# Fitting a minibinder's sheet to the helices of a phosphatase-like domain

How does a small protein grip a surface with so few large side chains? The site on this target, the phosphatase-like domain of a beta-lactamase hydrolase-like protein from Cyanobacteriota, centres on a helix rich in alanine and glycine. Acidic residues punctuate it, and larger hydrophobic groups lie alongside, so a binder must cover shallow nonpolar patches while accommodating nearby charges.

Target sequence: MTDPIRPVNDDYSSAGQLTPEQIQQAAQQEFQAVLNLRSPHEPGTLPDEAEQVAAAGLGYAQAPVSPTTPEGESLAAALAALDGLPKPVLIHCRGGGRATAVALIAIATQDQLSRDAFLEQATAHGLGPEQPQIQQFLRDYYGDPVPARQEVG

Starting binder, 69 residues: SKSWRLLEQIPLRLRGKDYHVTIFRFRDDGVITYRVFIAEVGKGIPEALKLSEEEYPEFWRRLQELLRQ

The two are predicted to dock like this:
């Protein structure tokens, strides 16, 4: 089942793995670029995605963000990649959660949101503090304490 | 302890091409380093420089000189 494209703000929308049809639709819907947060090693990726996005006339970047163990350097690289793309940008991962988190993190750092304002935005977009990228950002940016690791799926 | 901040988002036009420069400051157990990402607008994974606290001021000075051109 294809996940819907969800607006986050005027500049950013998030989605899960894009189908070829969604790439064509993004070009028709005024998007200027795609940011892919998946690593090439993840199962179910679209192997010629960069070529399909370029053929649709869109800018493209890939900046992998781990679904389970994100690092501050990978979040920074994703934010930098997003910064260098023409807007509006369609950000995608596998299920949409990483994409929504990265969009919200970009907004928080650009607008210097308080911790509470950031979490209110995350809740409004269906994400809680259990999302690994949100947890990592809370620790690294807002100084939250390091929790005991949870390895249960 | 680890932390980071977004410091700068700078458009840069150089030799007829448009770039974005994005700079973060990282602190890892008291050690400060900088990540400088330079990406051509609309293209690829940004290239990154990792600079020590001692290296960053010269990079910043050179970048400011480029921005004035």
């Amino acid at each position: 089942m294809t996940d819907p494209i969800r607006p986050v703000n005027d500049d950013y929308s998030s989605a899960g793995q894009l189908t070829p049809e969604q790439i064509q639709q993004a070009a028709q819907q005024e998007f200027q670029a795609v940011l892919n947060l998946r690593s090439p090693h993840e199962p179910g990726t679209l192997p010629d995605e960069a070529e399909q996005v370029a053929a649709a006339g869109l800018g493209y970047a890939q900046a992998p963000v781990s679904p389970t163990t994100p690092e501050g350097e990978s979040l920074a690289a994703a934010l930098a990649a997003l910064d260098g793309l023409p807007k509006p940008v369609l950000i995608h991962c596998r299920g949409g959660g990483r994409a929504t988190a990265v969009a919200l993190i970009a907004i928080a750092t650009q607008d210097q949101l308080s911790r509470d304002a950031f979490l209110e935005q995350a809740t409004a977009h269906g994400l809680g503090p259990e999302q690994p990228q949100i947890q990592q950002f809370l620790r690294d940016y807002y100084g939250d304490p390091v929790p005991a690791r949870q390895e249960v799926g | 302890s680890k932390s980071w901040r977004l410091l700068e988002q700078i458009p840069l036009r150089l030799r007829g091409k448009d770039y974005h420069v994005t700079i973060f400051r990282f602190r890892d157990d008291g050690v400060i380093t900088y990540r400088v990402f330079i990406a051509e607008v609309g293209k690829g994974i940004p290239e990154a420089l990792k600079l020590s606290e001692e290296e960053y001021p010269e990079f910043w000075r050179r970048l400011q000189e480029l921005l004035r051109q």

All structures and binding outcomes here are computed rather than measured. The binder lays a β-sheet across the target helix running from Gly72 to Gly84, with its first strand reaching target Thr109, Phe137, Asp140 and Tyr141. Each step mutates the best design so far, the template, and is judged against it.

## Step 1: phenylalanine 24 to tyrosine

Binder Phe24, on the second strand, packs against target Ala76 and Leu79. The predicted effect of tyrosine on binding is strongly detrimental. The variant has no reliable docked position, so its contacts cannot be read, but this nonpolar patch probably offers neither room nor a partner for a hydroxyl.

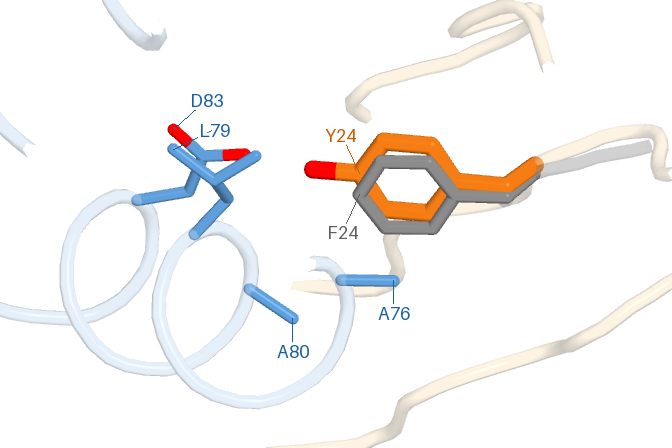
Phenylalanine 24 to tyrosine near target Ala76, Leu79, Ala80 and Asp83, with the old side chain gray, the new one orange and target residues blue. Here and below, any dashes link polar atoms that lie close in one sampled model; only those that persist from model to model count as bonds in the text.

## Step 2: arginine 5 to alanine

On the first strand, binder Arg5 lies against target Tyr141 and hydrogen-bonds to its backbone. The computed consequence of alanine is greatly weakened binding. Ala5 keeps no stable contact, and binder Pro46 also leaves target Ala80. A methyl group presumably lacks both the reach and the hydrogen-bond donor needed here.

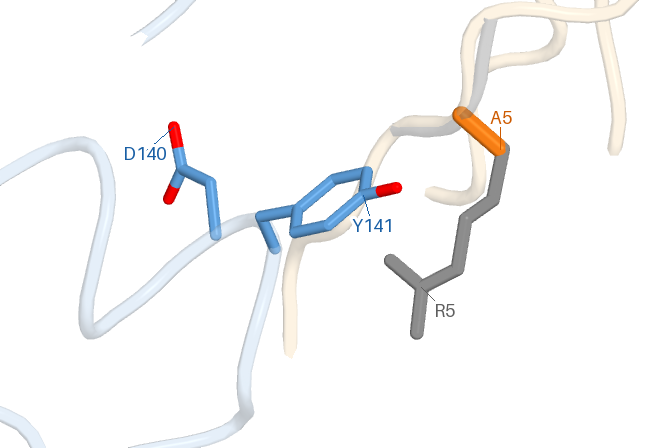
Arginine 5 to alanine beside target Asp140 and Tyr141.

## Step 3: lysine 43 to histidine

Binder Lys43 sits in a loop and only grazes target Tyr60 and Leu85. The histidine variant outperforms the template in predicted binding and replaces it. His43 brushes the same residues and target Ala61, while binder Trp4 gains target Gly72 and binder Pro46 loses target Ala80. These small shifts do not clearly explain the gain.

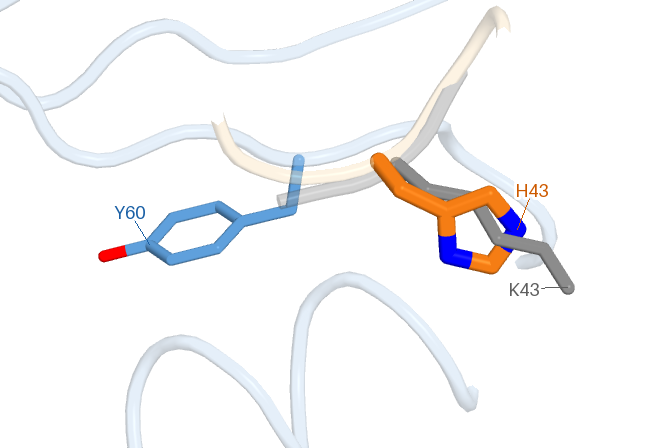
Lysine 43 to histidine near target Tyr60.

## Step 4: histidine 20 to arginine

Binder His20, on the second strand, rests on target Asp83 and Gly84 and hydrogen-bonds to the aspartate. With arginine, predicted affinity rises, and the mutation is carried forward. Arg20 keeps the packing and makes a salt bridge to Asp83. Histidine is mostly neutral at physiological pH, so a dependable positive charge likely suits the carboxylate better.

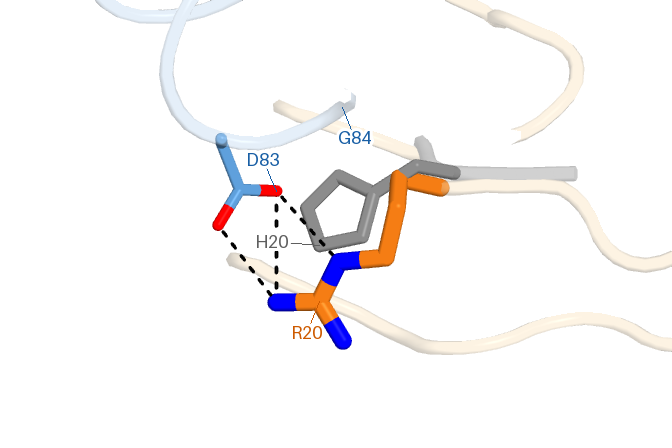
Histidine 20 to arginine at target Asp83 and Gly84.

## Step 5: phenylalanine 37 to tryptophan

From the third strand, binder Phe37 covers target Ala76, Ala77 and Ala80. Tryptophan has a strongly unfavorable effect on modelled binding. Trp37 covers the same alanines, and binder Trp4 even picks up target Leu75, so lost contacts are not the explanation. The larger indole may sit less comfortably between sheet and helix.

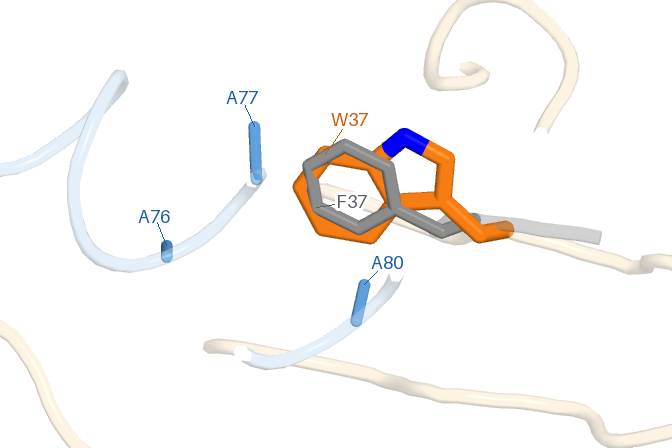
Phenylalanine 37 to tryptophan over target Ala76, Ala77 and Ala80.

## Step 6: glutamine 9 to alanine and glycine 42 to leucine

Binder Gln9, on the first strand, packs and hydrogen-bonds with target Asp83, while binder Gly42 makes backbone hydrogen bonds from its loop to target Tyr60 and Gly84. The predicted consequence of the pair is much weaker binding, with no dependable model of the complex. Alanine removes a hydrogen-bonding amide, and leucine could crowd or reshape a closely approaching loop. Either might be responsible.

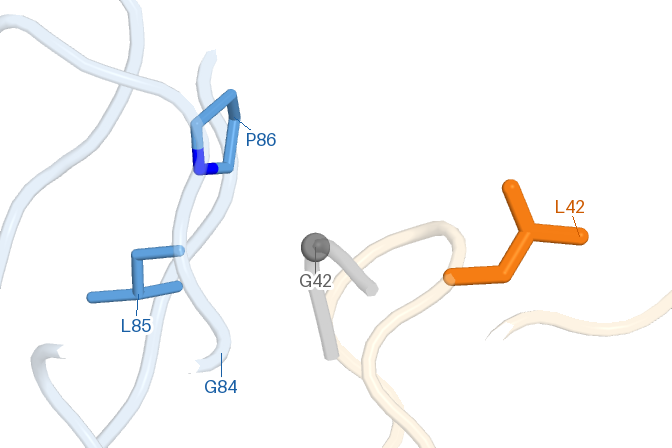
Glycine 42 to leucine, overlaid on the template's pose, near target Gly84, Leu85 and Pro86.

## Step 7: arginine 20 to leucine and arginine 35 to tryptophan

Binder Arg20 forms a salt bridge with target Asp83, and binder Arg35, on the third strand, forms one with target Glu73. This variant falls far short of the template in predicted binding, and its placement is uncertain. Both acids would face hydrophobic groups instead of countercharges, a plausible cost that cannot be divided between the mutations.

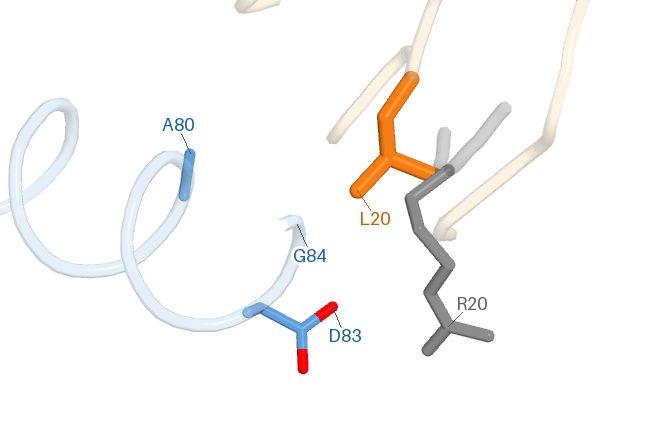
Arginine 20 to leucine near target Ala80, Asp83 and Gly84.

## Step 8: tryptophan 4 to leucine and phenylalanine 26 to histidine

Binder Trp4 packs against target Leu79, Thr109, Phe137, Asp140 and Tyr141, with a backbone hydrogen bond to Asp140. Binder Phe26, on the second strand, covers target Gly72, Glu73 and Ala76. For the double mutant, computed affinity falls steeply, and no convincing arrangement emerges. Leucine probably cannot span the indole's footprint, and histidine makes a more polar cover for the helix, though their effects are not separated.

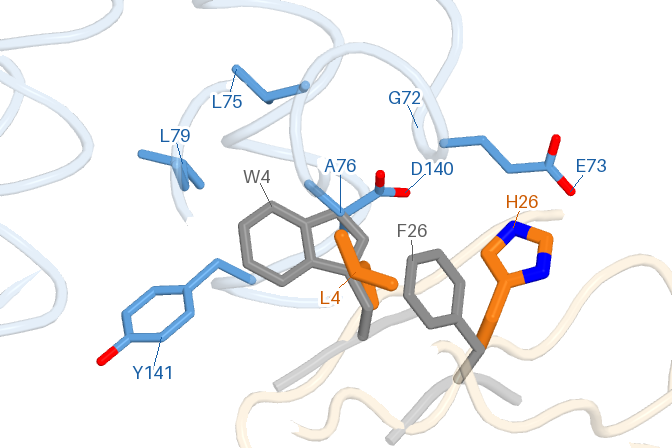
Tryptophan 4 to leucine and phenylalanine 26 to histidine among target Gly72, Glu73, Leu75, Ala76, Leu79, Asp140 and Tyr141.

## Step 9: lysine 2 to glutamate and serine 3 to aspartate

At the start of the first strand, binder Lys2 skims target Arg139 and Asp140, and binder Ser3 skims Asp140. The pair's expected effect on binding is severely detrimental. Glu2 stays marginally in touch with Asp140, and Asp3 packs against it. New carboxylates beside a target acid suggest repulsion, from either mutation or both.

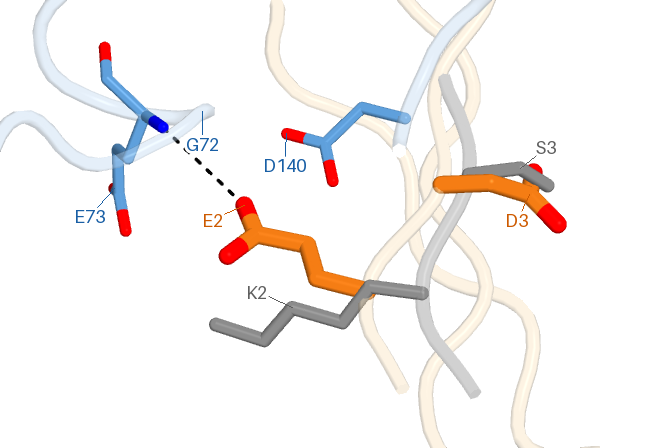
Lysine 2 to glutamate and serine 3 to aspartate near target Gly72, Glu73 and Asp140.

## Step 10: phenylalanine 26 to arginine

Binder Phe26 lies over target Gly72, Glu73 and Ala76. Arginine leads to sharply weakened binding in the prediction, and the binder cannot be placed with confidence. Although Glu73 offers a countercharge, the position seems to need a flat nonpolar face against glycine and alanine, which would also fit the histidine variant in step 8.

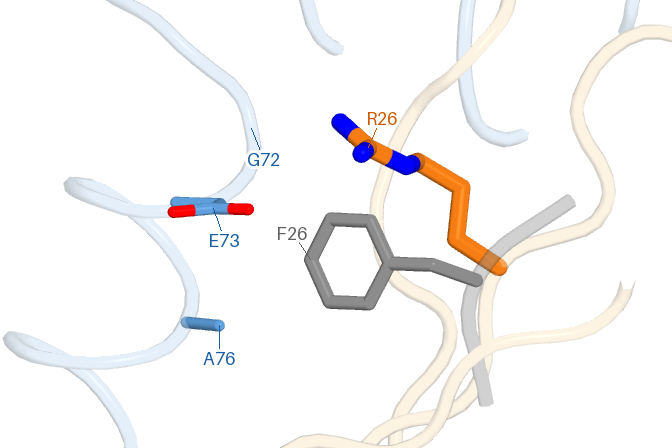
Phenylalanine 26 to arginine, overlaid on the template's pose, at target Gly72, Glu73 and Ala76.

## Step 11: arginine 5 to lysine and proline 46 to valine

Binder Arg5 packs on target Tyr141 and bonds to its backbone, while binder Pro46, on the fourth strand, now has no persistent target contact. The variant is predicted to outperform the template, and both mutations are kept.

Lys5 preserves the Tyr141 interactions, and Val46 makes no lasting contact. Binder Ile45 gains target Ala77, while binder Thr22 loses its hydrogen bond to target Asp83. Valine suits a β-strand better than proline and may help seat its neighbor, but neither mutation can be credited alone.

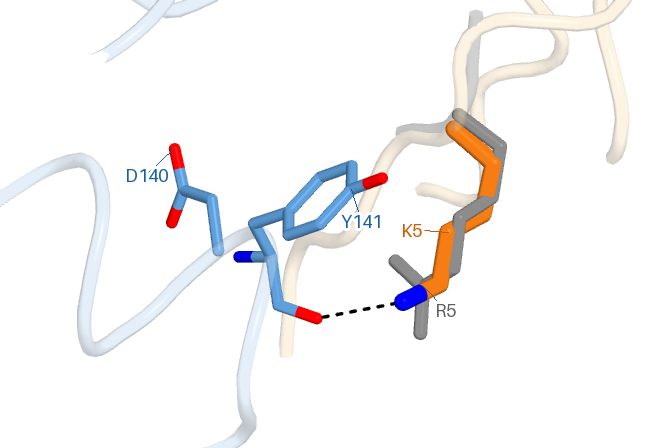
Arginine 5 to lysine beside target Asp140 and Tyr141.

## Step 12: serine 3 to lysine

Binder Ser3 makes only glancing contact with target Asp140. With lysine, predicted affinity stays about level, and the template stands. Lys3 packs on Asp140 and forms a backbone-to-backbone hydrogen bond with it, while binder Lys2 reaches target Tyr142. Contacts at this probably mobile chain end may be worth little.

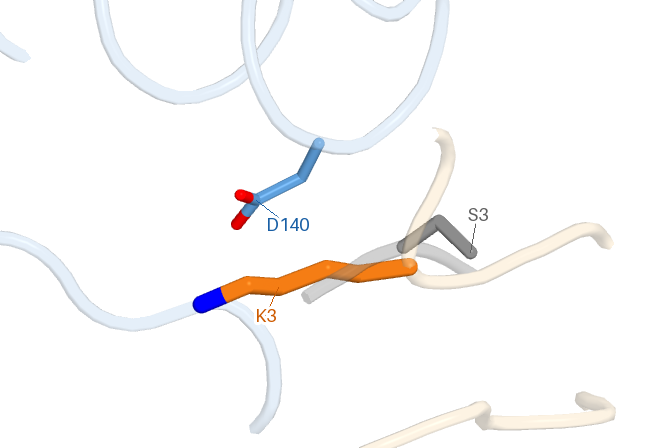
Serine 3 to lysine beside target Asp140.

## Step 13: arginine 20 to lysine

Binder Arg20 packs on target Asp83 and Gly84 and pairs with the aspartate's charge. The computed effect of lysine on binding is essentially neutral, so arginine stays. Lys20 retains the salt bridge and the Gly84 contact, and hydrogen-bonds to the Asp83 backbone. The charge appears to matter more than the group carrying it.

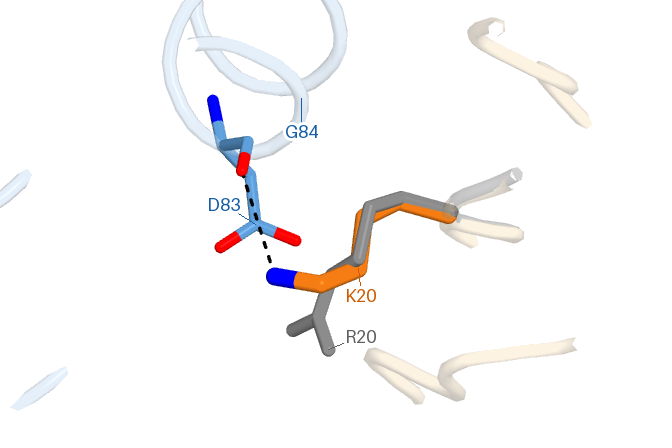
Arginine 20 to lysine at target Asp83 and Gly84.

## Step 14: lysine 2 to asparagine

In the current template, binder Lys2 forms a salt bridge with target Glu73. Asparagine leaves predicted binding roughly preserved and is not adopted. Asn2 loses the bridge and merely grazes target Arg139 and Asp140. That bridge therefore seems dispensable, and the loss in step 9 more likely reflects added acid than missing lysine.

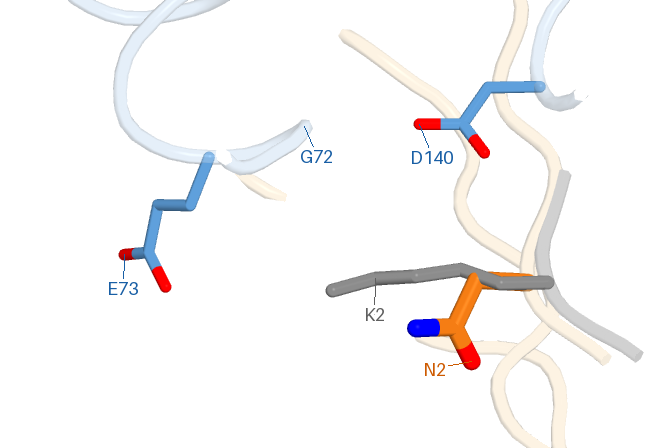
Lysine 2 to asparagine near target Gly72, Glu73 and Asp140.

## Step 15: phenylalanine 37 to histidine and histidine 43 to leucine

Binder Phe37 covers target Ala76, Ala77 and Ala80, and binder His43 lightly touches target Tyr60, Ala61, Gly84 and Leu85. The variant badly underperforms the template in modelled binding and finds no trustworthy position on the target. A polar imidazole over alanine methyls is a plausible cause, but the loop mutation may also contribute.

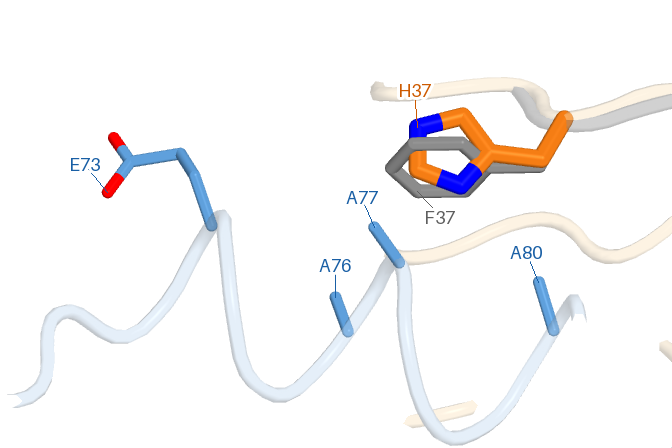
Phenylalanine 37 to histidine, overlaid on the template's pose, near target Glu73, Ala76, Ala77 and Ala80.

## Step 16: lysine 5 to leucine and leucine 6 to tyrosine

Binder Lys5 packs and hydrogen-bonds with target Tyr141, and binder Leu6 rests on target Thr109. With both mutations, expected affinity drops markedly. Leu5 holds no stable contact, while Tyr6 still meets Thr109. Binder Trp4 loses Thr109 but gains target Gly72 and another hydrogen bond to target Asp140. The lost Tyr141 interaction echoes step 2, although the bulkier Tyr6 could also be disturbing the strand.

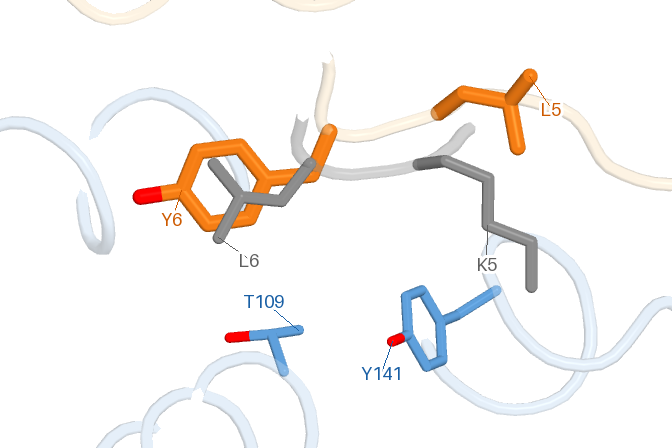
Lysine 5 to leucine and leucine 6 to tyrosine at target Thr109 and Tyr141.

## Step 17: phenylalanine 24 to methionine

Binder Phe24 sits on target Ala76 and Leu79. The predicted effect of methionine on binding is highly detrimental. Met24 touches the same residues, so the contacts alone do not account for it. Taken with the tyrosine result, this suggests a need for a rigid, wholly nonpolar ring of just this size.

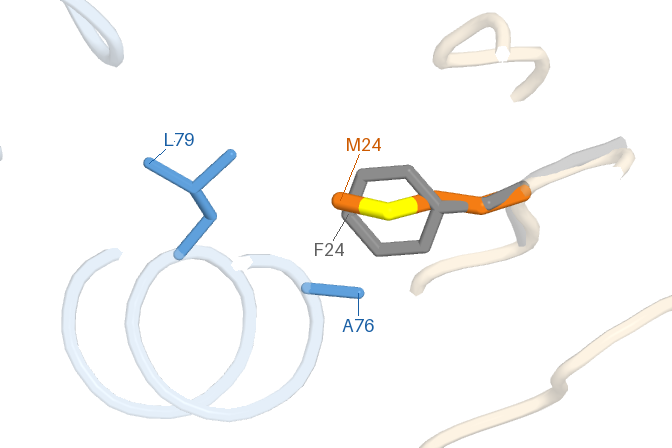
Phenylalanine 24 to methionine against target Ala76 and Leu79.

## Step 18: leucine 6 to methionine

Binder Leu6 packs against target Thr109. With methionine, computed binding is largely preserved, and the template is unchanged. Met6 contacts target Leu79 instead, apparently trading one modest packing interaction for another.

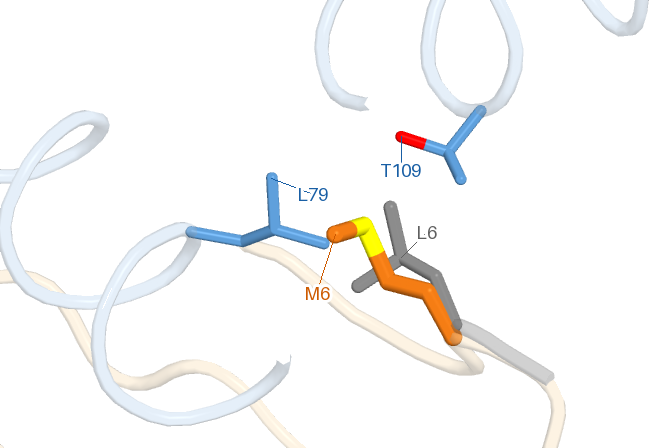
Leucine 6 to methionine near target Leu79 and Thr109.

## The resulting design

The best design comes from step 11 and carries arginine 5 to lysine, histidine 20 to arginine, lysine 43 to histidine and proline 46 to valine. It is predicted to bind far better than the starting design, with a confidently modelled interface.

Final sequence: SKSWKLLEQIPLRLRGKDYRVTIFRFRDDGVITYRVFIAEVGHGIVEALKLSEEEYPEFWRRLQELLRQ

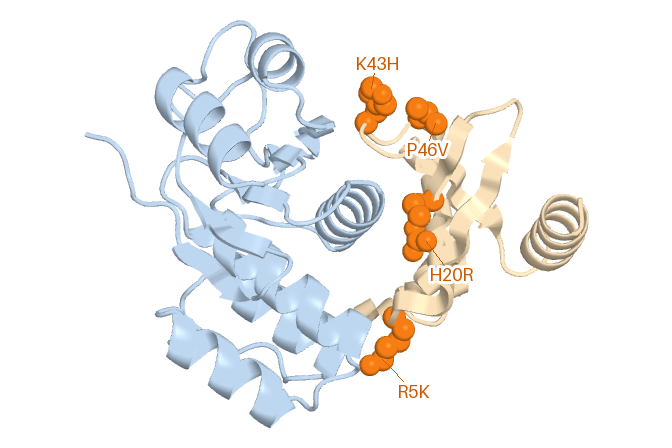
The whole final complex, with the target pale blue, the binder pale orange and side chains that differ from the start as orange spheres.

## What this target wants from a binder

The predictions favor phenylalanines at binder positions 24, 26 and 37, covering the helix face from target Gly72 to Ala80. Every replacement tried there fares much worse, even those keeping the same contacts. Binder Trp4 extends this cover toward target Thr109, Phe137 and Tyr141, though it is only ever mutated alongside Phe26.

Around that core, they favor long, positively charged side chains: arginine or lysine at binder position 20 for target Asp83, and at position 5 for the backbone of target Tyr141. Binder Arg35 at target Glu73, Gln9 at target Asp83 and the close-fitting Gly42 also look worth keeping, on evidence from paired mutations. The loop region does best with His43 and Val46, for less certain reasons.

There is some latitude at the binder's edge, where position 2 accepts asparagine, position 3 lysine and position 6 methionine. The predictions argue against clustering acids near target Asp140, replacing the charged contacts at positions 5, 20 and 35 with nonpolar groups, and changing the size or polarity of the central rings.